Small valines, an acidic glutamate and exposed backbone lay close together at this site, so a binder had to cover nonpolar helix surface while also satisfying the polar groups beside it. The target was an acyl carrier protein from Streptomyces, and the binder was a nanobody. All structures and effects described here came from a predictive model and may not reflect real binding.

Target sequence: MSDTTRSADLRDVMGQVLGVDASELADDFGPNQVATWTSLKHLELVVSLEEVYGVSLTQQDVRAMRSVAAVREILAGHGVTA

Starting nanobody: QVQLVESGGGLVQAGGSLRLSCVVSGSNIKNQTMGWYRQAPGKQRELVAAIDGDGNTNYVDSVKGRFTISKDNAKKTVYLQMNSLKPEDTADYFCNLSFRRIIILDVWGQGTQVTVSS

This is the structural model for those sequences.
């Protein structure tokens, strides 16, 4: 099992959705810093976070997703330490 | 981060029983598909049992009627009750959380060894 994932980090999830290497996702990384973070990708990110973390994000949460740090805080508000 | 930890493996005589546990951290399991897989030495990993978010279960034919998968959402724990164990059930058993609806990302535990002596 050479490709077995023992844990799932937030930046791995976001990187897969956005088409960005997880190493480029600093805490202040947001939609204004990369062309691939389109409105469609934003919605795909919402659904992916809901699947991975088992949460239901509100419209307020979705609008507040403006950085990696903001996503981490939103998930914390849902009881998930990412 | 999402992580899974298995426990409950060990050495048991044929015909005996074991209950495996898988504790999940960093995610809720209420709406997620979880499974138990096993891998014997020199063999490929195979699905043993799965449980989806609605509680529907699926089993490989060789364990039907002997193994039962269940979950406790409040404890974030998935169980595998293994009854009527046979030597051919000897394997490393792995818990899995699969994210294949939207994103292809599987999370695995470290495994717990089950050895069934004849």
């Amino acid at each position: 099992m050479s490709d077995t994932t023992r844990s799932a980090d937030l930046r791995d999830v976001m990187g897969q959705v956005l088409g960005v290497d997880a190493s480029e996702l600093a805490d202040d990384f947001g939609p204004n810093q990369v062309a691939t973070w389109t409105s469609l990708k934003h919605l795909e990110l919402v659904v992916s976070l809901e699947e991975v973390y088992g949460v239901s994000l509100t419209q307020q949460d979705v609008r507040a997703m403006r950085s990696v740090a903001a996503v981490r805080e939103i998930l914390a508000g849902h009881g998930v330490t990412a | 981060q999402v992580q899974l930890v298995e426990s409950g493996g060990g050495l048991v005589q044929a015909g005996g029983s074991l209950r495996l546990s898988c504790v999940v951290s960093g995610s809720n399991i209420k709406n997620q598909t979880m499974g138990w897989y096993r891998q014997a030495p020199g063999k490929q990993r195979e699905l043993v049992a799965a449980i989806d978010g609605d509680g529907n279960t699926n089993y490989v034919d060789s364990v039907k009627g002997r193994f039962t998968i269940s979950k406790d959402n409040a404890k974030k724990t998935v169980y595998l009750q293994m009854n009527s164990l046979k030597p051919e059930d000897t394997a490393d058993y792995f818990c899995n959380l699969s994210f294949r609806r939207i994103i292809i990302l599987d999370v695995w535990g470290q495994g717990t060894q089950v050895t069934v002596s004849s």

Numbering ran sequentially along each chain, without an antibody scheme. At the start, the binder's CDR1 lay against target residues Glu51 to Gly54, at the end of a helix. CDR3 reached across target Val13, Gln16, Val47, Ser48, Glu51 and Val52, while the framework met the target's N-terminal loop. Each step edited the incumbent, the best design up to that point.

The p.Ile102Pro variant was predicted to bind the target less well. Ile102 in CDR3 had rested against target Val47 and Ser48, and the proline variant could not be placed reliably. Proline's ring restricts the backbone, which may not have suited the loop as it then lay.

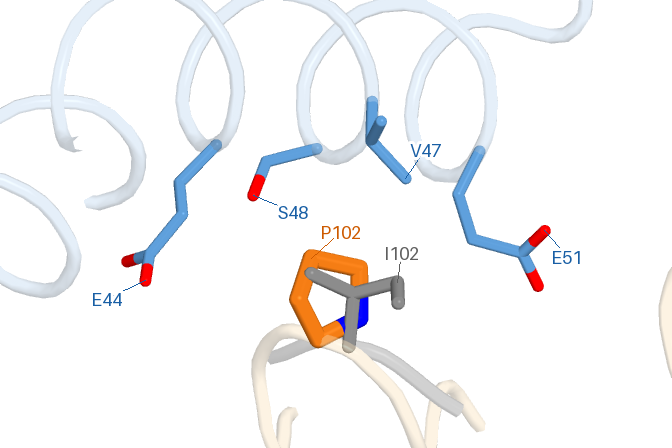
The p.Ile102Pro edit, old side chain in gray and new in orange, with target Glu44, Val47, Ser48 and Glu51 in blue. Dashes in these pictures mark polar contacts in a single prediction; only those that persist from model to model count as bonds in the text.

In CDR1, p.Asn28Asp probably impaired binding. Asn28 had made a backbone-to-backbone hydrogen bond with target Tyr53 and a side-chain bond to the backbone of target Gly54. The variant's pose was uncertain, but aspartate lacks the amide donor that the second bond plausibly needed.

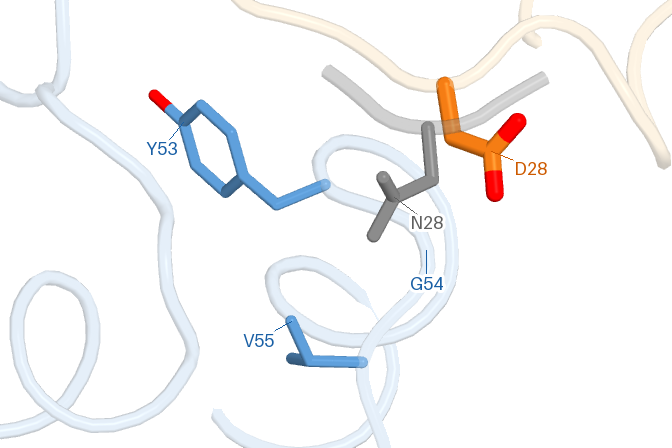
The p.Asn28Asp edit beside target Tyr53, Gly54 and Val55.

Against the incumbent, p.Ile102Val likely tied on binding and was not kept. Valine is a shorter branched hydrophobe and might have served similarly against target Val47 and Ser48, though no dependable pose confirmed this.

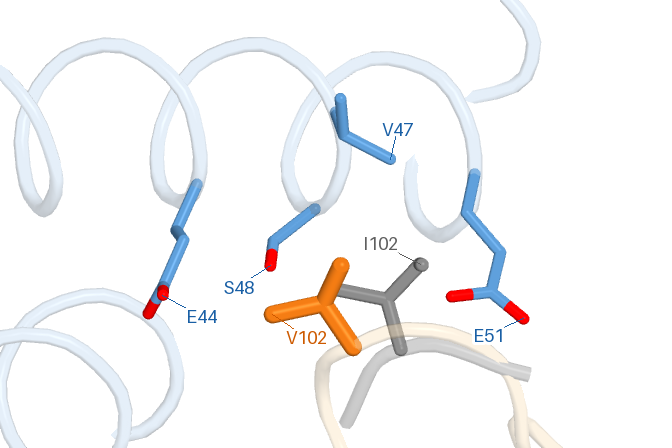
The p.Ile102Val edit near target Glu44, Val47, Ser48 and Glu51.

In the model, p.Asp106Glu seemed not to matter for binding and was set aside. Both acids only grazed target Thr5 from CDR3, so the extra methylene apparently had little to act on.

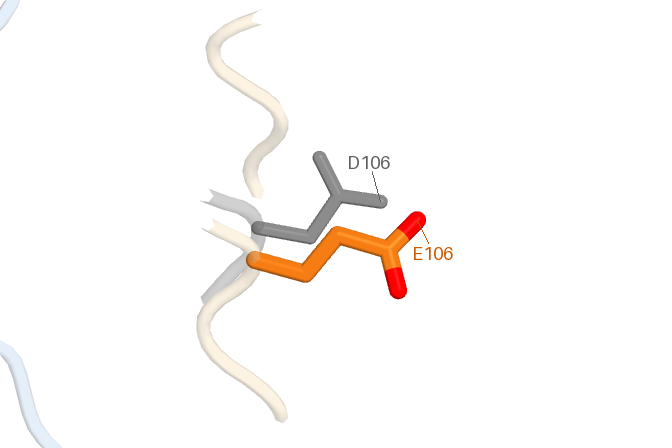
The p.Asp106Glu edit, with no target residue close enough to draw.

On this target, p.Asn31Val was a probable improvement, and it became the incumbent. Asn31 in CDR1 had held no steady contact, whereas valine sat against target Glu51. A glutamate has nonpolar carbons beneath its charge, and covering them may have supplied the gain.

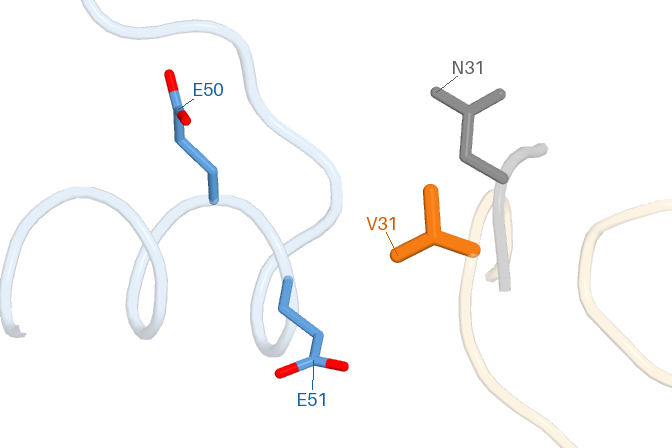
The p.Asn31Val edit beside target Glu50 and Glu51.

Predicted binding after p.Ser27Phe/p.Ile102Thr/p.Val107Phe was far worse than the incumbent's. Ser27 in CDR1 had hydrogen-bonded to the target's Val52 backbone and leaned on its Tyr53. Ile102 had by now been touching target Glu44 and Val47, and Val107 in CDR3 target Ser7. No clear pose emerged, and the lost hydroxyl, added bulk and more polar residue 102 could not be separated as causes.

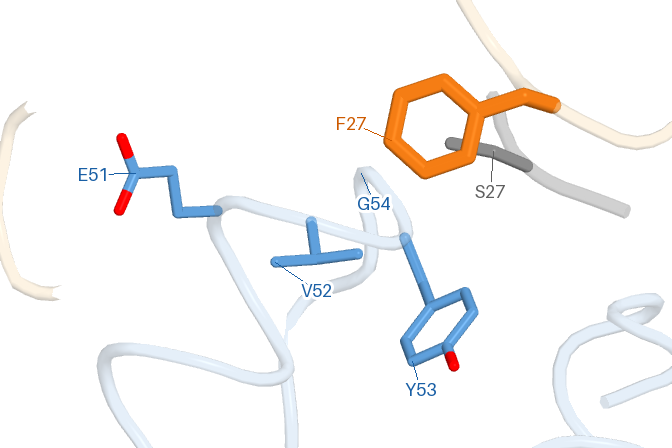
The p.Ser27Phe edit near target Glu51, Val52, Tyr53 and Gly54.

The p.Asn28Asp variant of the new incumbent probably bound far worse. Asn28 had still been bonded to target Tyr53 and Gly54, and the variant again lacked a settled pose. Replacing a donor with a negative charge beside the target's backbone remained the likely problem.

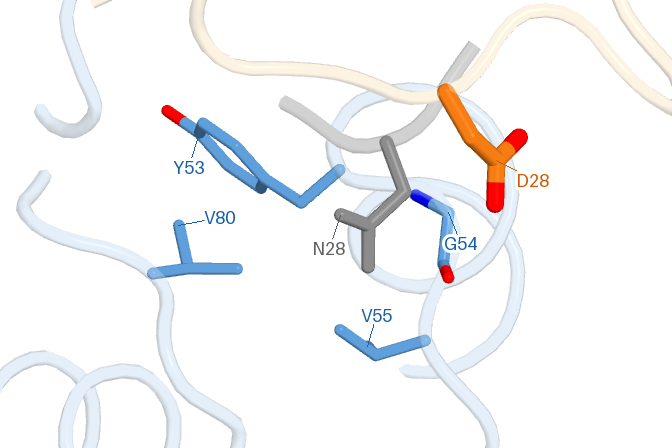
The p.Asn28Asp edit near target Tyr53, Gly54, Val55 and Val80.

Next, p.Ser27Asp was predicted to impair binding severely, leaving the pose unresolved. Serine's hydroxyl can donate a hydrogen bond to a backbone carbonyl such as that of target Val52, whereas a carboxylate would be expected to repel it.

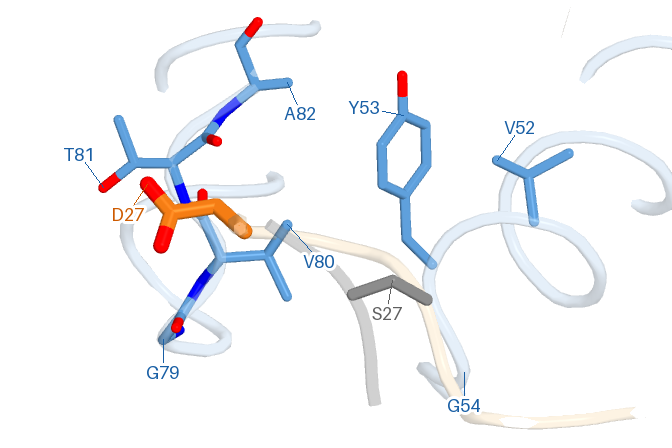
The p.Ser27Asp variant laid onto the earlier design's pose, near target Val52, Tyr53, Gly54 and Gly79 to Ala82.

Against the incumbent, p.Ile104Gly likely drew level and was not retained. The backbone bond from this CDR3 position to target Gln16 disappeared, as did contacts from binder Ile102 and Ile103 to target Glu44, Val47 and Val13. In exchange, binder Arg100 and Arg101 made backbone bonds to target Glu51, and Arg101 met target Val47. The loop apparently rearranged at little net cost.

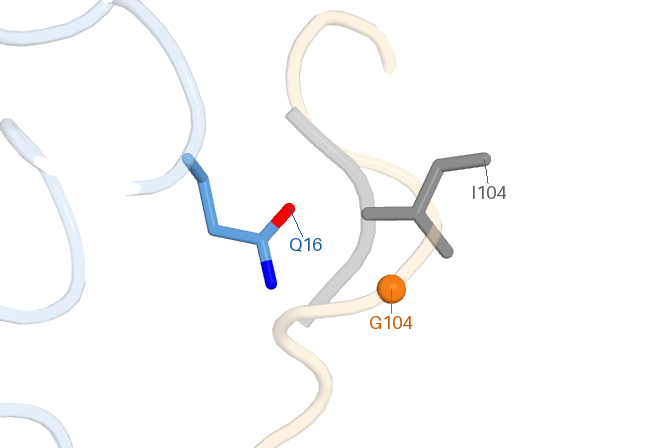
The p.Ile104Gly edit beside target Gln16.

The combination p.Val31Gly/p.Leu105Ile/p.Asp106Asn seemed to hurt modelled binding. Glycine removed the side chain that had covered target Glu51, while in CDR3 Leu105 had only brushed target Ala8 and Gln16, and Asp106 target Thr5. Losing the valine was a plausible cause, but the edits came together and yielded no trustworthy pose.

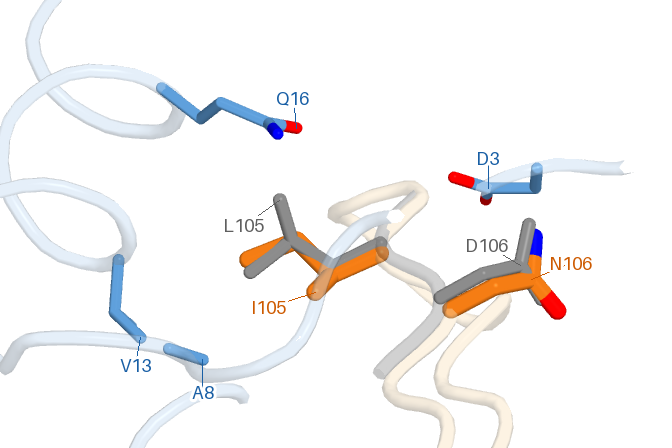
The p.Leu105Ile/p.Asp106Asn edits near target Asp3, Ala8, Val13 and Gln16.

For p.Ser27Ala, the result was a probable impairment, with an uncertain pose. Alanine removes only the hydroxyl and adds neither bulk nor charge, which suggested that the bond to the target's Val52 backbone itself mattered.

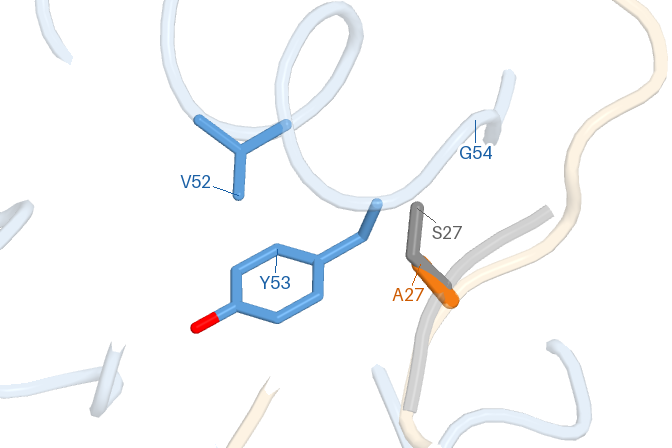
The p.Ser27Ala edit beside target Val52, Tyr53 and Gly54.

Binding after p.Gly26Ile/p.Asn28Tyr/p.Asp106Tyr was computed to be far below the incumbent's. Gly26 in CDR1 had skimmed target Tyr53, Val80 and Thr81, Asn28 had bonded to target Tyr53 and Gly54, and Asp106 had hardly reached target Thr5. Larger side chains may have crowded the interface, but the complex could not be placed and no single edit could be blamed.

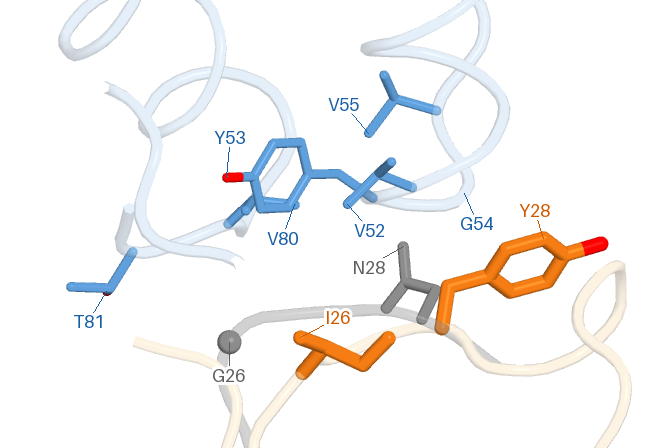
The p.Gly26Ile/p.Asn28Tyr edits near target Val52 to Val55, Val80 and Thr81.

The p.Val31Tyr/p.Ile102Pro/p.Ile104Gly variant was predicted to bind far better and became the incumbent. Tyr31 kept the contact with target Glu51. Residue 102 left target Glu44 and Val47 for Val13, Gln16 and Val17, a largely nonpolar patch suited to a proline ring, while Gly104 just brushed target Gln16. Binder Arg100 gained a salt bridge with target Glu51, and Arg101 met target Val47.

CDR1 shifted too: Asn28 traded its bonds to target Tyr53 and Gly54 for a backbone bond with target Val52, and binder Val2 lost contact with target Tyr53. Pro102 alone had lost on the starting design and Gly104 alone had tied, so glycine may have let the loop accommodate proline. Tyr31 was never introduced alone, however, and the credit belonged to the set.

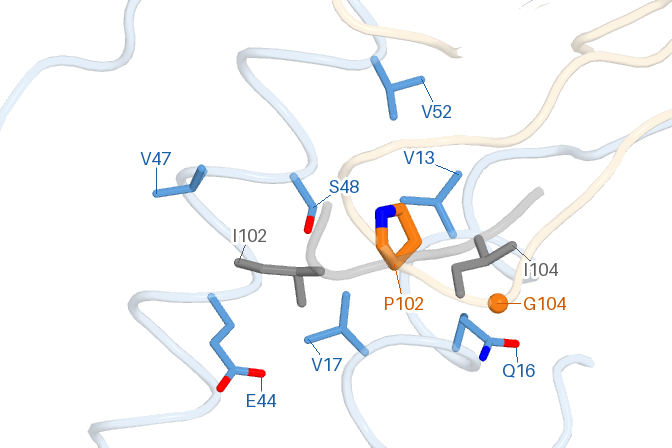
The p.Ile102Pro/p.Ile104Gly edits with target Val13, Gln16, Val17, Glu44, Val47, Ser48 and Val52.

Then p.Tyr31Lys probably impaired binding greatly, and no firm pose remained. Although lysine's charge complements target Glu51, binder Arg100 already paired with that residue. An uncharged surface against the glutamate may have been worth more than another cation.

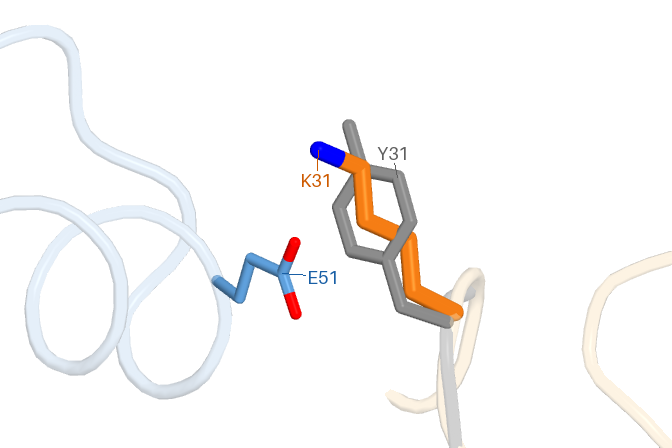
The p.Tyr31Lys variant laid onto the earlier design's pose, beside target Glu51.

Against the incumbent, p.Gly104Pro likely lost by a wide margin and had no reliable pose. Glycine's faint contact with target Gln16 did not explain this. Proline may have forbidden a backbone shape that CDR3 needed.

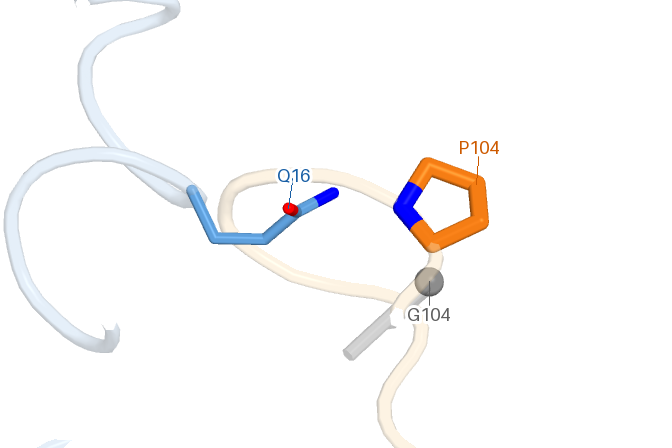
The p.Gly104Pro variant laid onto the earlier design's pose, beside target Gln16.

On this background, p.Asn28Asp seemed to help predicted binding and was carried forward. Aspartate kept the backbone bond with target Val52 and settled against target Gly54. Binder Gln32 gained a bond to the target's Glu51 backbone, and framework Arg45 one to target Thr4. The same edit had lost twice, but asparagine's side-chain bond to target Gly54 was now already gone, so giving up the donor presumably cost little.

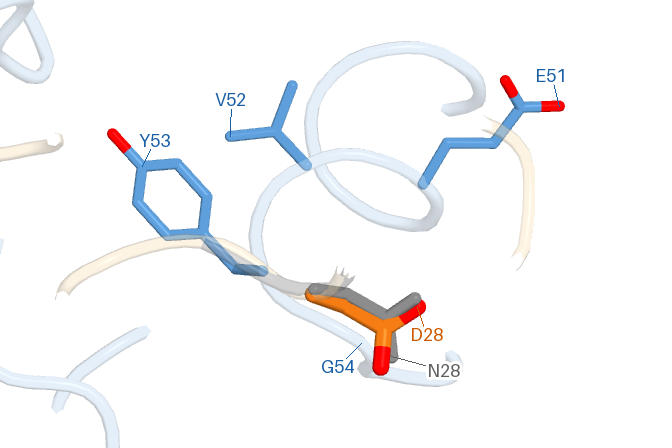
The p.Asn28Asp edit beside target Glu51, Val52, Tyr53 and Gly54.

Together, p.Asp28Phe/p.Tyr31Asp/p.Pro102Gln amounted to a probable large impairment. The edits put bulk where Asp28 had met target Val52 and Gly54, an acid where Tyr31 had covered target Glu51, and a polar chain where Pro102 had met target Val13, Gln16 and Val17. Any of these could have contributed, and the pose was undetermined.

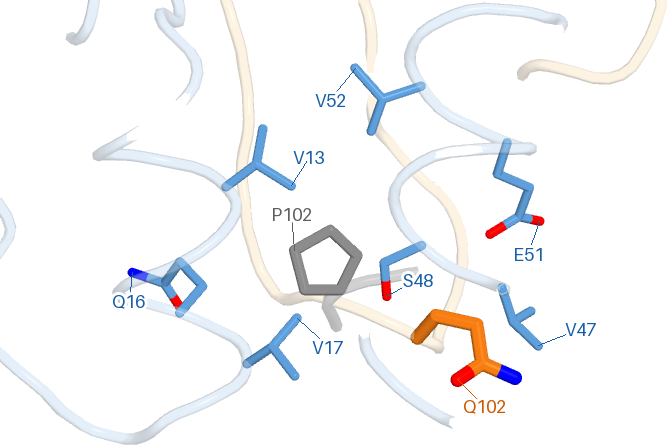
The p.Pro102Gln edit with target Val13, Gln16, Val17, Val47, Ser48, Glu51 and Val52.

Expected binding after p.Phe99Trp was far worse than the incumbent's. Phe99 in CDR3 had rested on target Val52, and tryptophan reached target Glu51 as well. However, Glu51 lost both its contact with binder Tyr31 and its salt bridge with binder Arg100. The bond from binder Arg45 to target Thr4 also went, though binder Trp108 gained one to the target's Asp3 backbone. The larger ring apparently displaced better partners.

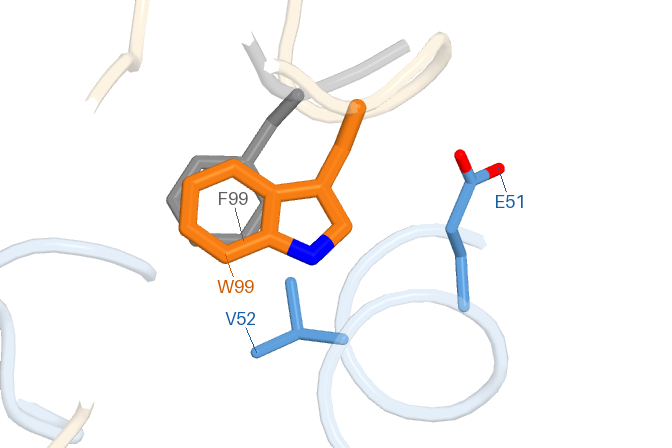
The p.Phe99Trp edit beside target Glu51 and Val52.

The p.Asp28Gly variant probably bound far worse and could not be positioned with confidence. Glycine could in principle keep the backbone bond with target Val52, but losing the side chain next to target Gly54 may have left CDR1 too loose.

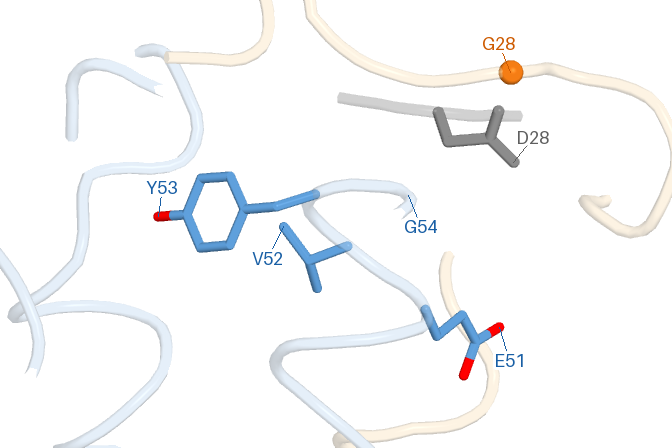
The p.Asp28Gly edit near target Glu51, Val52, Tyr53 and Gly54.

The best design overall carried p.Asn28Asp/p.Asn31Tyr/p.Ile102Pro/p.Ile104Gly. It was predicted to bind far better than the start, with moderate confidence in its interface.

Final nanobody: QVQLVESGGGLVQAGGSLRLSCVVSGSDIKYQTMGWYRQAPGKQRELVAAIDGDGNTNYVDSVKGRFTISKDNAKKTVYLQMNSLKPEDTADYFCNLSFRRPIGLDVWGQGTQVTVSS

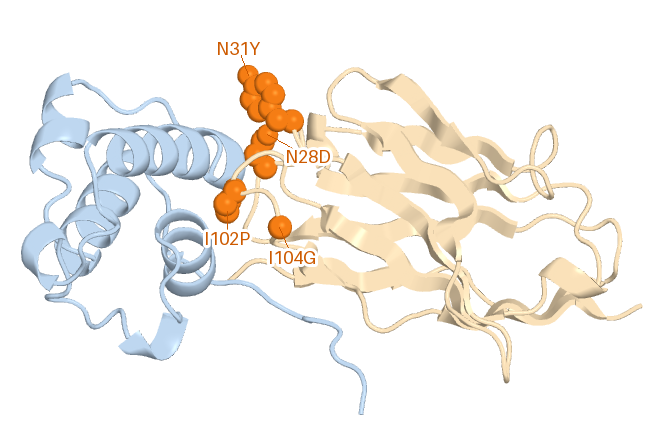
The whole final complex, with the target in pale blue, the binder in pale orange and side chains that differ from the start as orange spheres.

The predictions favored surrounding target Glu51 with salt bridges from binder Arg100 and Arg101 and an uncharged side chain with a nonpolar face at binder position 31. The helix-end backbone of target Glu51 and Val52 was served by the binder's Ser27 hydroxyl, Gln32 side chain and residue 28 backbone. Position 28 favored asparagine while its side chain bonded to target Gly54, and aspartate once CDR1 had shifted. The nonpolar patch at target Val13 and Val17 suited binder Pro102, in the company of Gly104 and Tyr31, with Leu105 alongside. Binder Phe99 covered target Val52, while Gln1, Val2, Arg45, Val107 and Trp108 held the target's N-terminal loop. The predictions disfavored removing the binder's hydroxyl at 27, and putting glycine at 28, lysine at 31, tryptophan at 99 or proline at 104.